# Tuning a minibinder against a Tenacibaculum SCP domain

The target is an SCP domain-containing protein from Tenacibaculum.

Target sequence: MFSKKHFLILLIAFSFLSCGDNSTDEIEDLENKSITQEVHQLVNEHRATIGKSALTFNNQISEMALEHTKYMINKGKISHDNFDARFAQVRALVNAMSFAENVASKQNSAQEVVTGWLNSAGHRANIEGDYTHTGIGVLKNASGNYYFTQLFYSK

Starting binder: MDLDDDNVKLIGVFDTFDDALDAAEEDVVSKGYSSDDITINAQPNGKVYEIMFNESPEDSITYGILEKDGKYYLVEISDEDEDEDE

This is the structural model for those sequences.
């Protein structure tokens, strides 16, 4: 049986072994970036299987996708609100000719979200479409549920 | 696609894109479909938008939003034309 002093030392050590606020934020940021990269890779792997060119990742468009993901988190549900405004911004930034959007929530991995989109006719059509560039925004809400936005445009 | 096409039924006219989109979601639910599996794309001119609600891989309902003179025309696109929205 441990003494009261040993229990105090163990509690202090447990407190230091707990994830700090900065460590938790850094791990979540890395997870979001990792999932973003995996979505991009899986989408391009699928496109290769059907003879389509790989989509070029665009950081500006990914910031727009991230802003929409934040919007959906605040709304508490997936949404295509402001789609016309996003297309207008993409036209102004990169002179885009066409534009499409896939959204999702509550999948726990890049594989789950991409598989789900490919099993939906409309989402699959966007992934397989004649686009040249993409941007992706992935975030977790306070409950730990992921929200996803993928934007597609052609030049 | 335009308002005169035989496979197009006007649902309503709205002042904003989001109002037309909201109306599409309400209309699809009134028809017994879920509004949860929704996709959207835009034609190059920024005046024609395609919205698809997917109940299953084989069962979907498609809407269009046409912008003309600052108004947004929500239409339902008939399946009779086959593959009009794929």
């Amino acid at each position: 049986m441990f003494s009261k002093k040993h229990f105090l030392i163990l509690l202090i050590a447990f407190s230091f072994l707990s994830c700090g606020d900065n460590s938790t934020d850094e791990i979540e940021d890395l997870e979001n970036k990792s999932i973003t990269q995996e979505v991009h890779q899986l989408v391009n792997e699928h496109r290769a299987t059907i003879g389509k060119s790989a989509l070029t990742f665009n950081n500006q468009i990914s910031e727009m996708a991230l802003e929409h993901t934040k919007y959906m988190i605040n709304k508490g549900k997936i949404s295509h609100d402001n789609f016309d405004a996003r297309f207008a911004q993409v036209r102004a930034l990169v002179n885009a000719m066409s534009f499409a959007e896939n959204v999702a929530s509550k999948q726990n991995s890049a594989q789950e979200v991409v598989t789900g989109w490919l099993n939906s006719a409309g989402h699959r059509a966007n992934i397989e479409g004649d686009y040249t560039h993409t941007g992706i925004g992935v975030l977790k809400n306070a409950s730990g549920n992921y929200y996803f936005t993928q934007l597609f445009y052609s030049k | 696609m335009d308002l005169d096409d035989d496979n197009v039924k006007l649902i309503g006219v709205f002042d904003t894109f989001d109002d037309a989109l909201d109306a599409a979601e309400e209309d699809v639910v009134s028809k017994g479909y879920s509004s949860d599996d929704i996709t959207i794309n835009a034609q190059p001119n920024g005046k024609v938008y395609e919205i698809m609600f997917n109940e299953s891989p084989e069962d979907s309902i498609t809407y269009g939003i046409l912008e003309k003179d600052g108004k947004y025309y929500l239409v339902e696109i008939s399946d009779e034309d086959e593959d009009e929205d794929e």

Every structure and binding effect described here comes from computational prediction, not from a laboratory measurement.

## The binder's second strand and first helix

Problem 1: Binder D37 hydrogen-bonds to target S120 and H123, N41 rests on target A100, A42 meets target F83 and F87, and Q43 grazes the surface. If only improvements are worth keeping, does D37E/N41S/A42R/Q43L qualify?

Solution: It doesn't; predicted binding drops sharply, and the starting design remains the reference, the best so far. No reliable binding geometry emerges, perhaps because arginine overfills alanine's space.

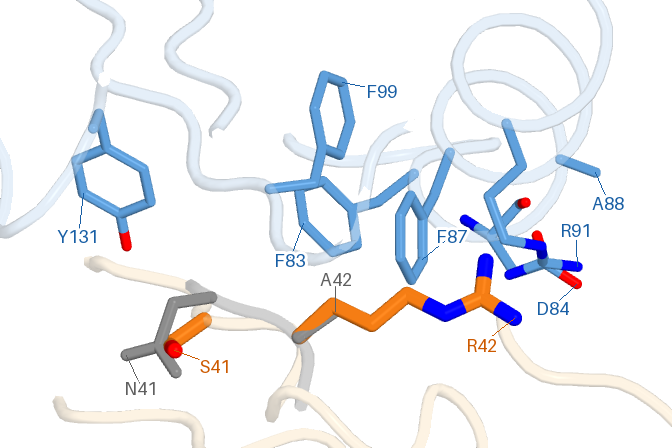
N41S and A42R overlaid on the reference pose near target F83, F87 and F99, with old side chains gray, new ones orange and target residues blue. Throughout, dashed lines are the polar contacts of just the one model drawn; only those that persist from model to model count as bonds in the text.

Problem 2: Binder F17 touches target F83 and D84, I38 and I40 share target H80, and T39 lies against target G122 and H123. Is binding impaired by F17W/I38T/T39G/I40Y?

Solution: Yes, severely, in the prediction, and the binder's placement becomes uncertain. Larger rings may crowd the interface while glycine loosens the strand.

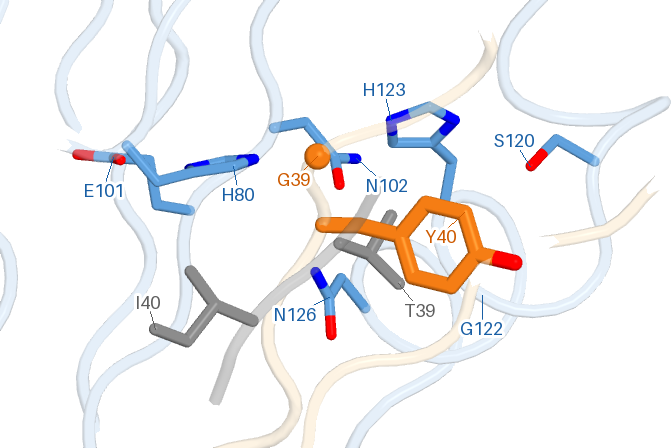
I40Y and T39G near target H80, E101 and H123.

Problem 3: Binder L21 leans on target H80, and T39 on target G122 and H123. Is L21I/T39V positive, negative or null for affinity?

Solution: Negative, the model suggests. V39 keeps its neighbors, and binder M52 and N54 gain contacts with target G122, but I21 loses the histidine. Isoleucine's earlier branch point may suit that spot poorly.

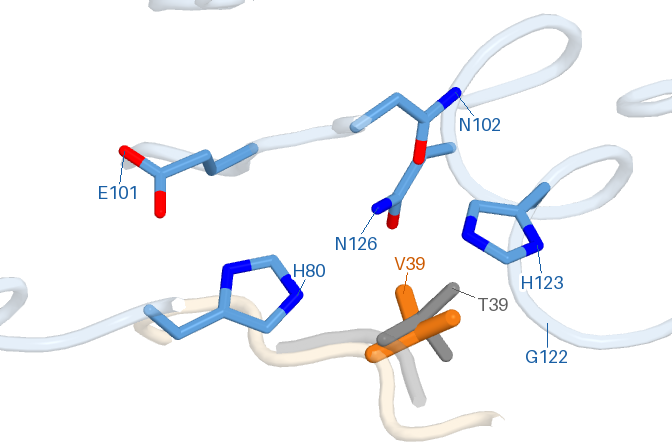
T39V beside target G122 and H123.

Problem 4: Binder L21 contacts target H80, and N41 contacts target A100. How is binding affected by L21F/N41H?

Solution: Negatively, as modelled. Both rings keep the old partners, but binder D18 no longer rests against target D81. The added bulk may nudge the helix.

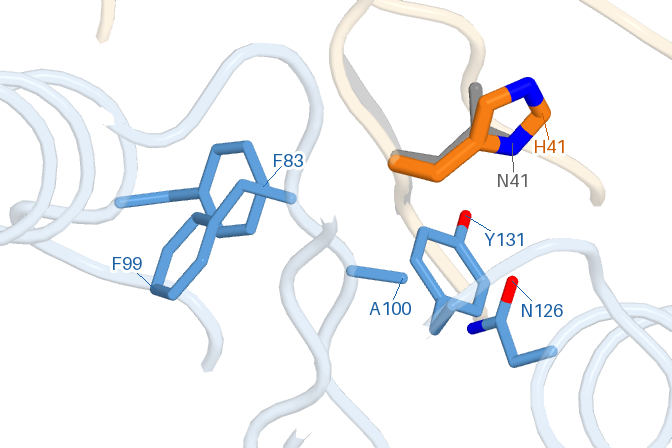
N41H near target A100 and Y131.

Problem 5: Binder D18 touches target D81 and N82, D37 bonds to target S120 and H123, I38 meets target H80, and Y72 brushes target D84. Does D18R/D37M/I38L/Y72F damage binding?

Solution: It does; computed binding suffers badly. There is no dependable complex to inspect, but methionine's inability to reproduce aspartate's hydrogen bonds could contribute.

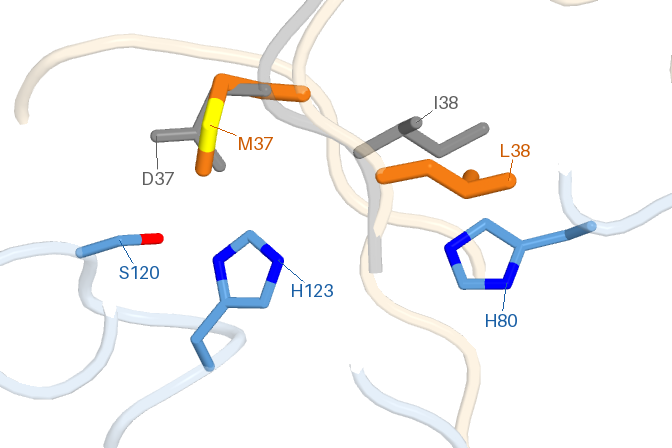
D37M and I38L overlaid on the reference pose near target H80, S120 and H123.

Problem 6: Binder N41 sits against target A100, while N54, on the third strand, skims target S120, A121 and G122. Can N41K/N54S be regarded as beneficial?

Solution: Yes, predicted binding improves, and this variant becomes the reference. K41 still meets target A100, and S54 stays peripheral. Lysine's long stem may suit that surface, but the contacts don't explain the gain or single out either mutation.

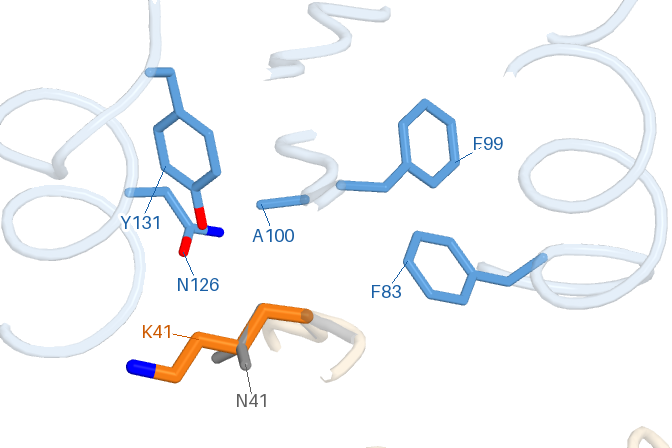
N41K near target F99, A100 and Y131.

## Around the target's F83 and F87

Problem 7: Binder D18 bonds to target N82, and D37 to target S120 and H123. Binder I40 covers target H80 and F83, while M52 grazes target A121 and G122. Does D18S/D37L/I40V/M52S qualify as an improvement?

Solution: It doesn't; modelled binding falls steeply. V40 keeps its contacts and binder D36 picks up target I78, but S18 and L37 lose the hydrogen bonds and S52 disengages. Those missing bonds are a plausible cause.

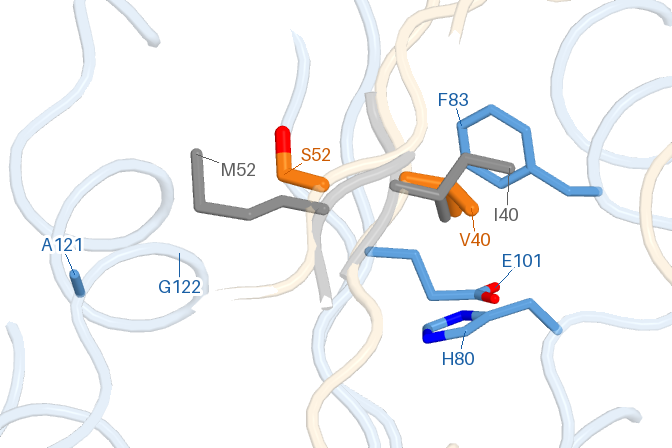
I40V and M52S with target H80, F83 and G122.

Problem 8: Binder K41 touches target A100, A42 and Y49 share target F83, and M52 brushes target G122. Is binding impaired by K41I/A42Y/Y49R/M52L?

Solution: Yes, heavily, according to the model, which cannot place this binder with confidence. Tyrosine may be too large at position 42, where the binder's backbone pairs with target F99.

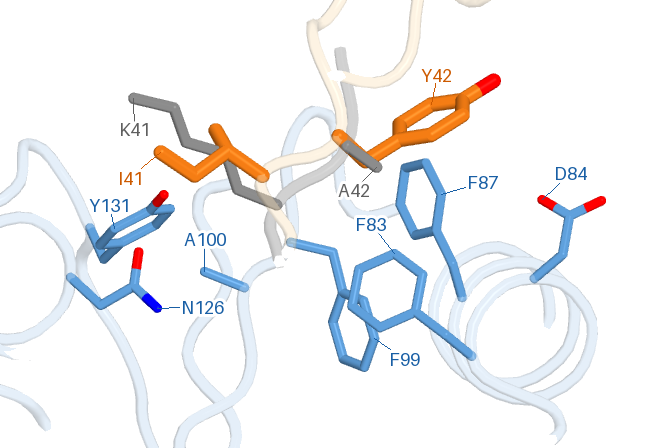
A42Y and K41I near target F83, F87 and A100.

Problem 9: Binder F17 and A42 press against target F83, D37 bonds to target S120 and H123, and K41 meets target A100. How does F17K/D37H/K41L/A42L rate for affinity?

Solution: Strongly negative, by prediction, with no trustworthy docking arrangement. Losing an aromatic contact, replacing the aspartate and crowding position 42 could each contribute.

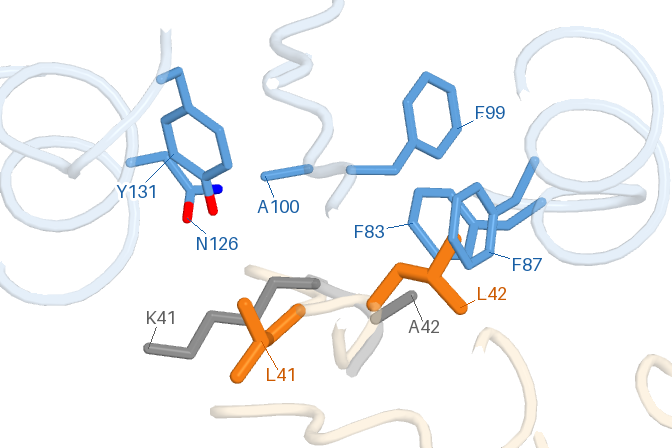
K41L and A42L overlaid on the reference pose near target F83, F87 and A100.

Problem 10: Binder L21 rests on target H80, and Y49 on target F83 and D84. How is binding affected by L21I/Y49R?

Solution: Very negatively, in the model. I21 only skims target H80. R49 contacts target F83 and F87 and forms a salt bridge with target D84, but it also approaches the positively charged target R91. Repulsion and weaker helix packing may outweigh the new ion pair.

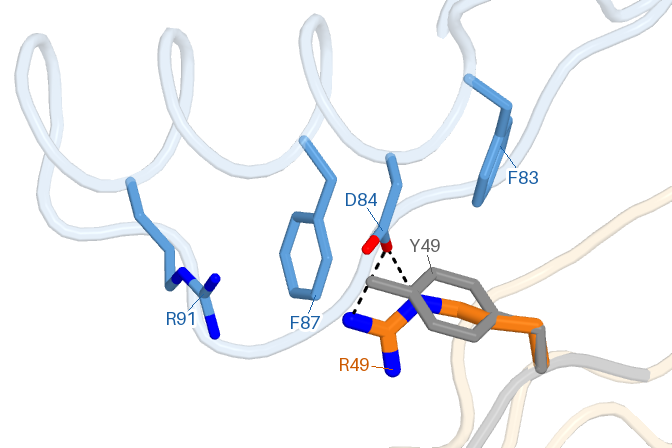
Y49R among target F83, D84, F87 and R91.

Problem 11: Binder D37 bonds to target S120 and H123, and A42 nestles against target F83 and F87. Does D37E/A42G damage binding?

Solution: It does; predicted binding suffers greatly. E37 keeps only the bond to target S120, and G42 retains its backbone pairing but loses both rings. New contacts from binder P44 to target R91 and binder P57 to target A121 apparently cannot compensate. Even one carbon added or removed may matter at such close-fitting positions.

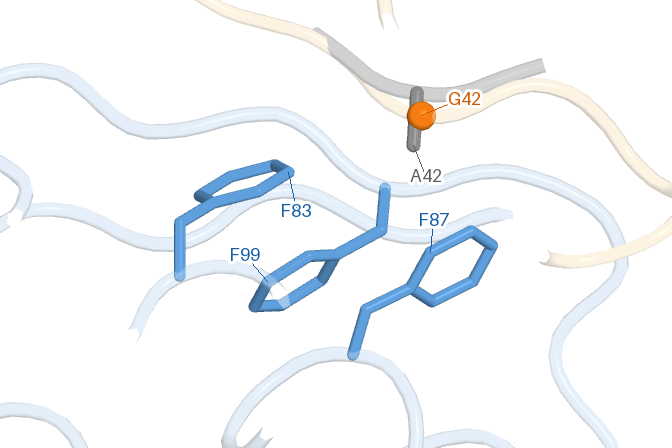
A42G beside target F83, F87 and F99.

## Along the target's strand and G122 helix

Problem 12: Binder L21 still touches target H80, and T39 touches target G122 and H123. With K41 and S54 now in the reference, can L21I/T39V be regarded as beneficial?

Solution: No, it is again predicted to be detrimental. I21 loses steady contact while V39 keeps its neighbors. Besides that lost packing, removing threonine's hydroxyl beside the target backbone may carry a cost.

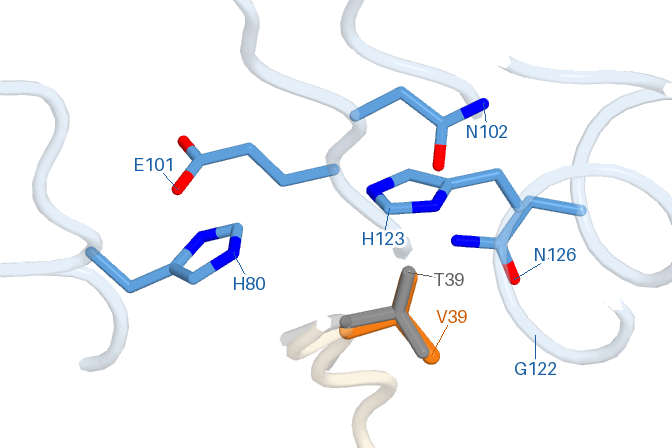
T39V near target G122, H123 and N126.

Problem 13: Binder K41 lies on target A100, and S54 lightly touches target A121 and G122. Does K41M/S54L earn a place as an improvement?

Solution: It doesn't; expected binding goes down. M41 keeps target A100, L54 reaches target S120, and binder I40 gains a backbone hydrogen bond to target N126. These contacts don't explain the decline, though both mutated sites may prefer polar side chains.

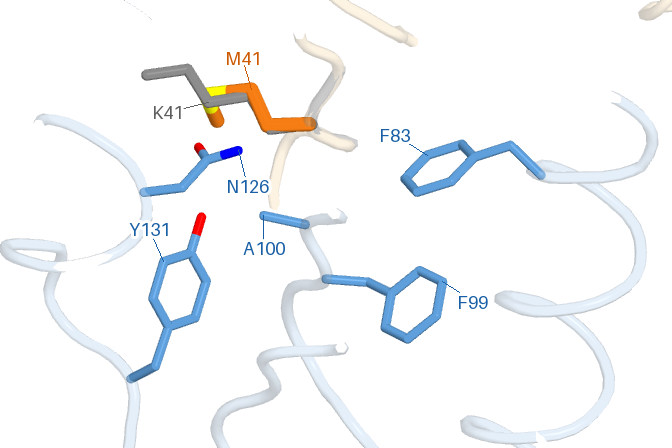
K41M near target A100, N126 and Y131.

Problem 14: Binder F14 has no lasting target contact, and D18 sits near the acidic target D81 and D84. Binder T39 meets target G122 and H123, while M52 grazes target A121 and G122. Is binding impaired by F14Y/D18N/T39S/M52V?

Solution: Not at all; predicted binding is enhanced, making this the new reference. N18 sheds the like-charge pairing and adds a hydrogen bond to target N82. Binder S39 and S54 bond to the backbone of target G122, and V52 packs against that glycine. The backbone of binder I40 bonds to target N126, while Y14 stays unengaged. Less repulsion and better hydrogen bonding probably help, although no mutation is tested alone.

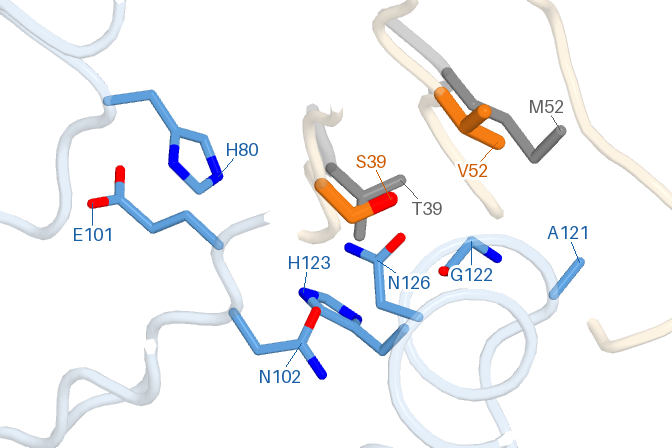
T39S and M52V around target A121, G122 and H123.

Problem 15: Binder I40, A42 and Y49 all contact target F83, and the backbone of N45 bonds to target R91. Is I40K/A42L/N45D/Y49W positive, negative or null for affinity?

Solution: Negative by a wide computed margin, with the bound arrangement unresolved. Lysine probably buries a charge, while leucine and tryptophan may crowd the target's rings.

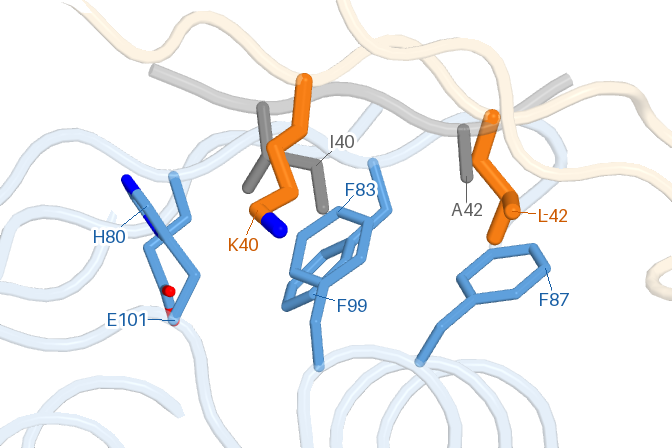
I40K and A42L near target H80, F83, F87 and E101.

## What this target wants

The best design comes from trial 14 and carries F14Y, D18N, T39S, N41K, M52V and N54S. It is predicted to bind far better than the starting design, with a confidently modelled interface.

Final binder: MDLDDDNVKLIGVYDTFNDALDAAEEDVVSKGYSSDDISIKAQPNGKVYEIVFSESPEDSITYGILEKDGKYYLVEISDEDEDEDE

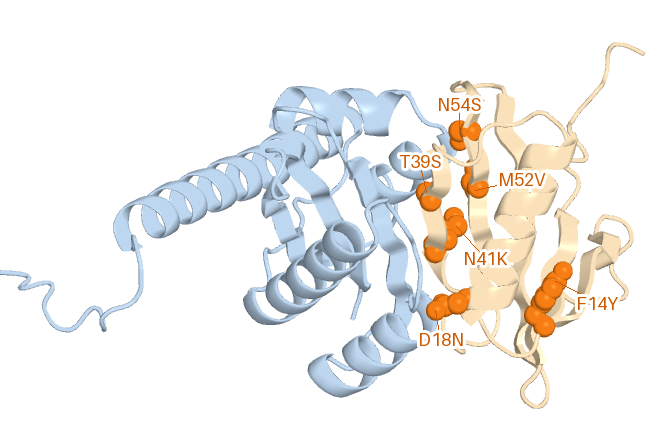
The final complex, with the target pale blue, the binder pale orange and side chains that differ from the start as orange spheres.

The predictions favor a binder strand that pairs its backbone with target E101 and F99 through I40 and A42. Position 40 appears to need a moderately sized hydrophobic side chain, and position 42 a small methyl group. On the same strand, binder D37 reaches both target S120 and H123. Binder L21 and I38 cover target H80, while the aromatic F17 and Y49 cover target F83.

Around that core, the predictions favor neutral N18 near the target's aspartates, K41 over target A100, and compact S39, V52 and S54 beside target G122. They disfavor variants with bulk or glycine at binder position 42, positive charge at 17, 40 or 49, or replacements for L21 and D37. Because every trial combines mutations, these preferences for individual positions remain inferences.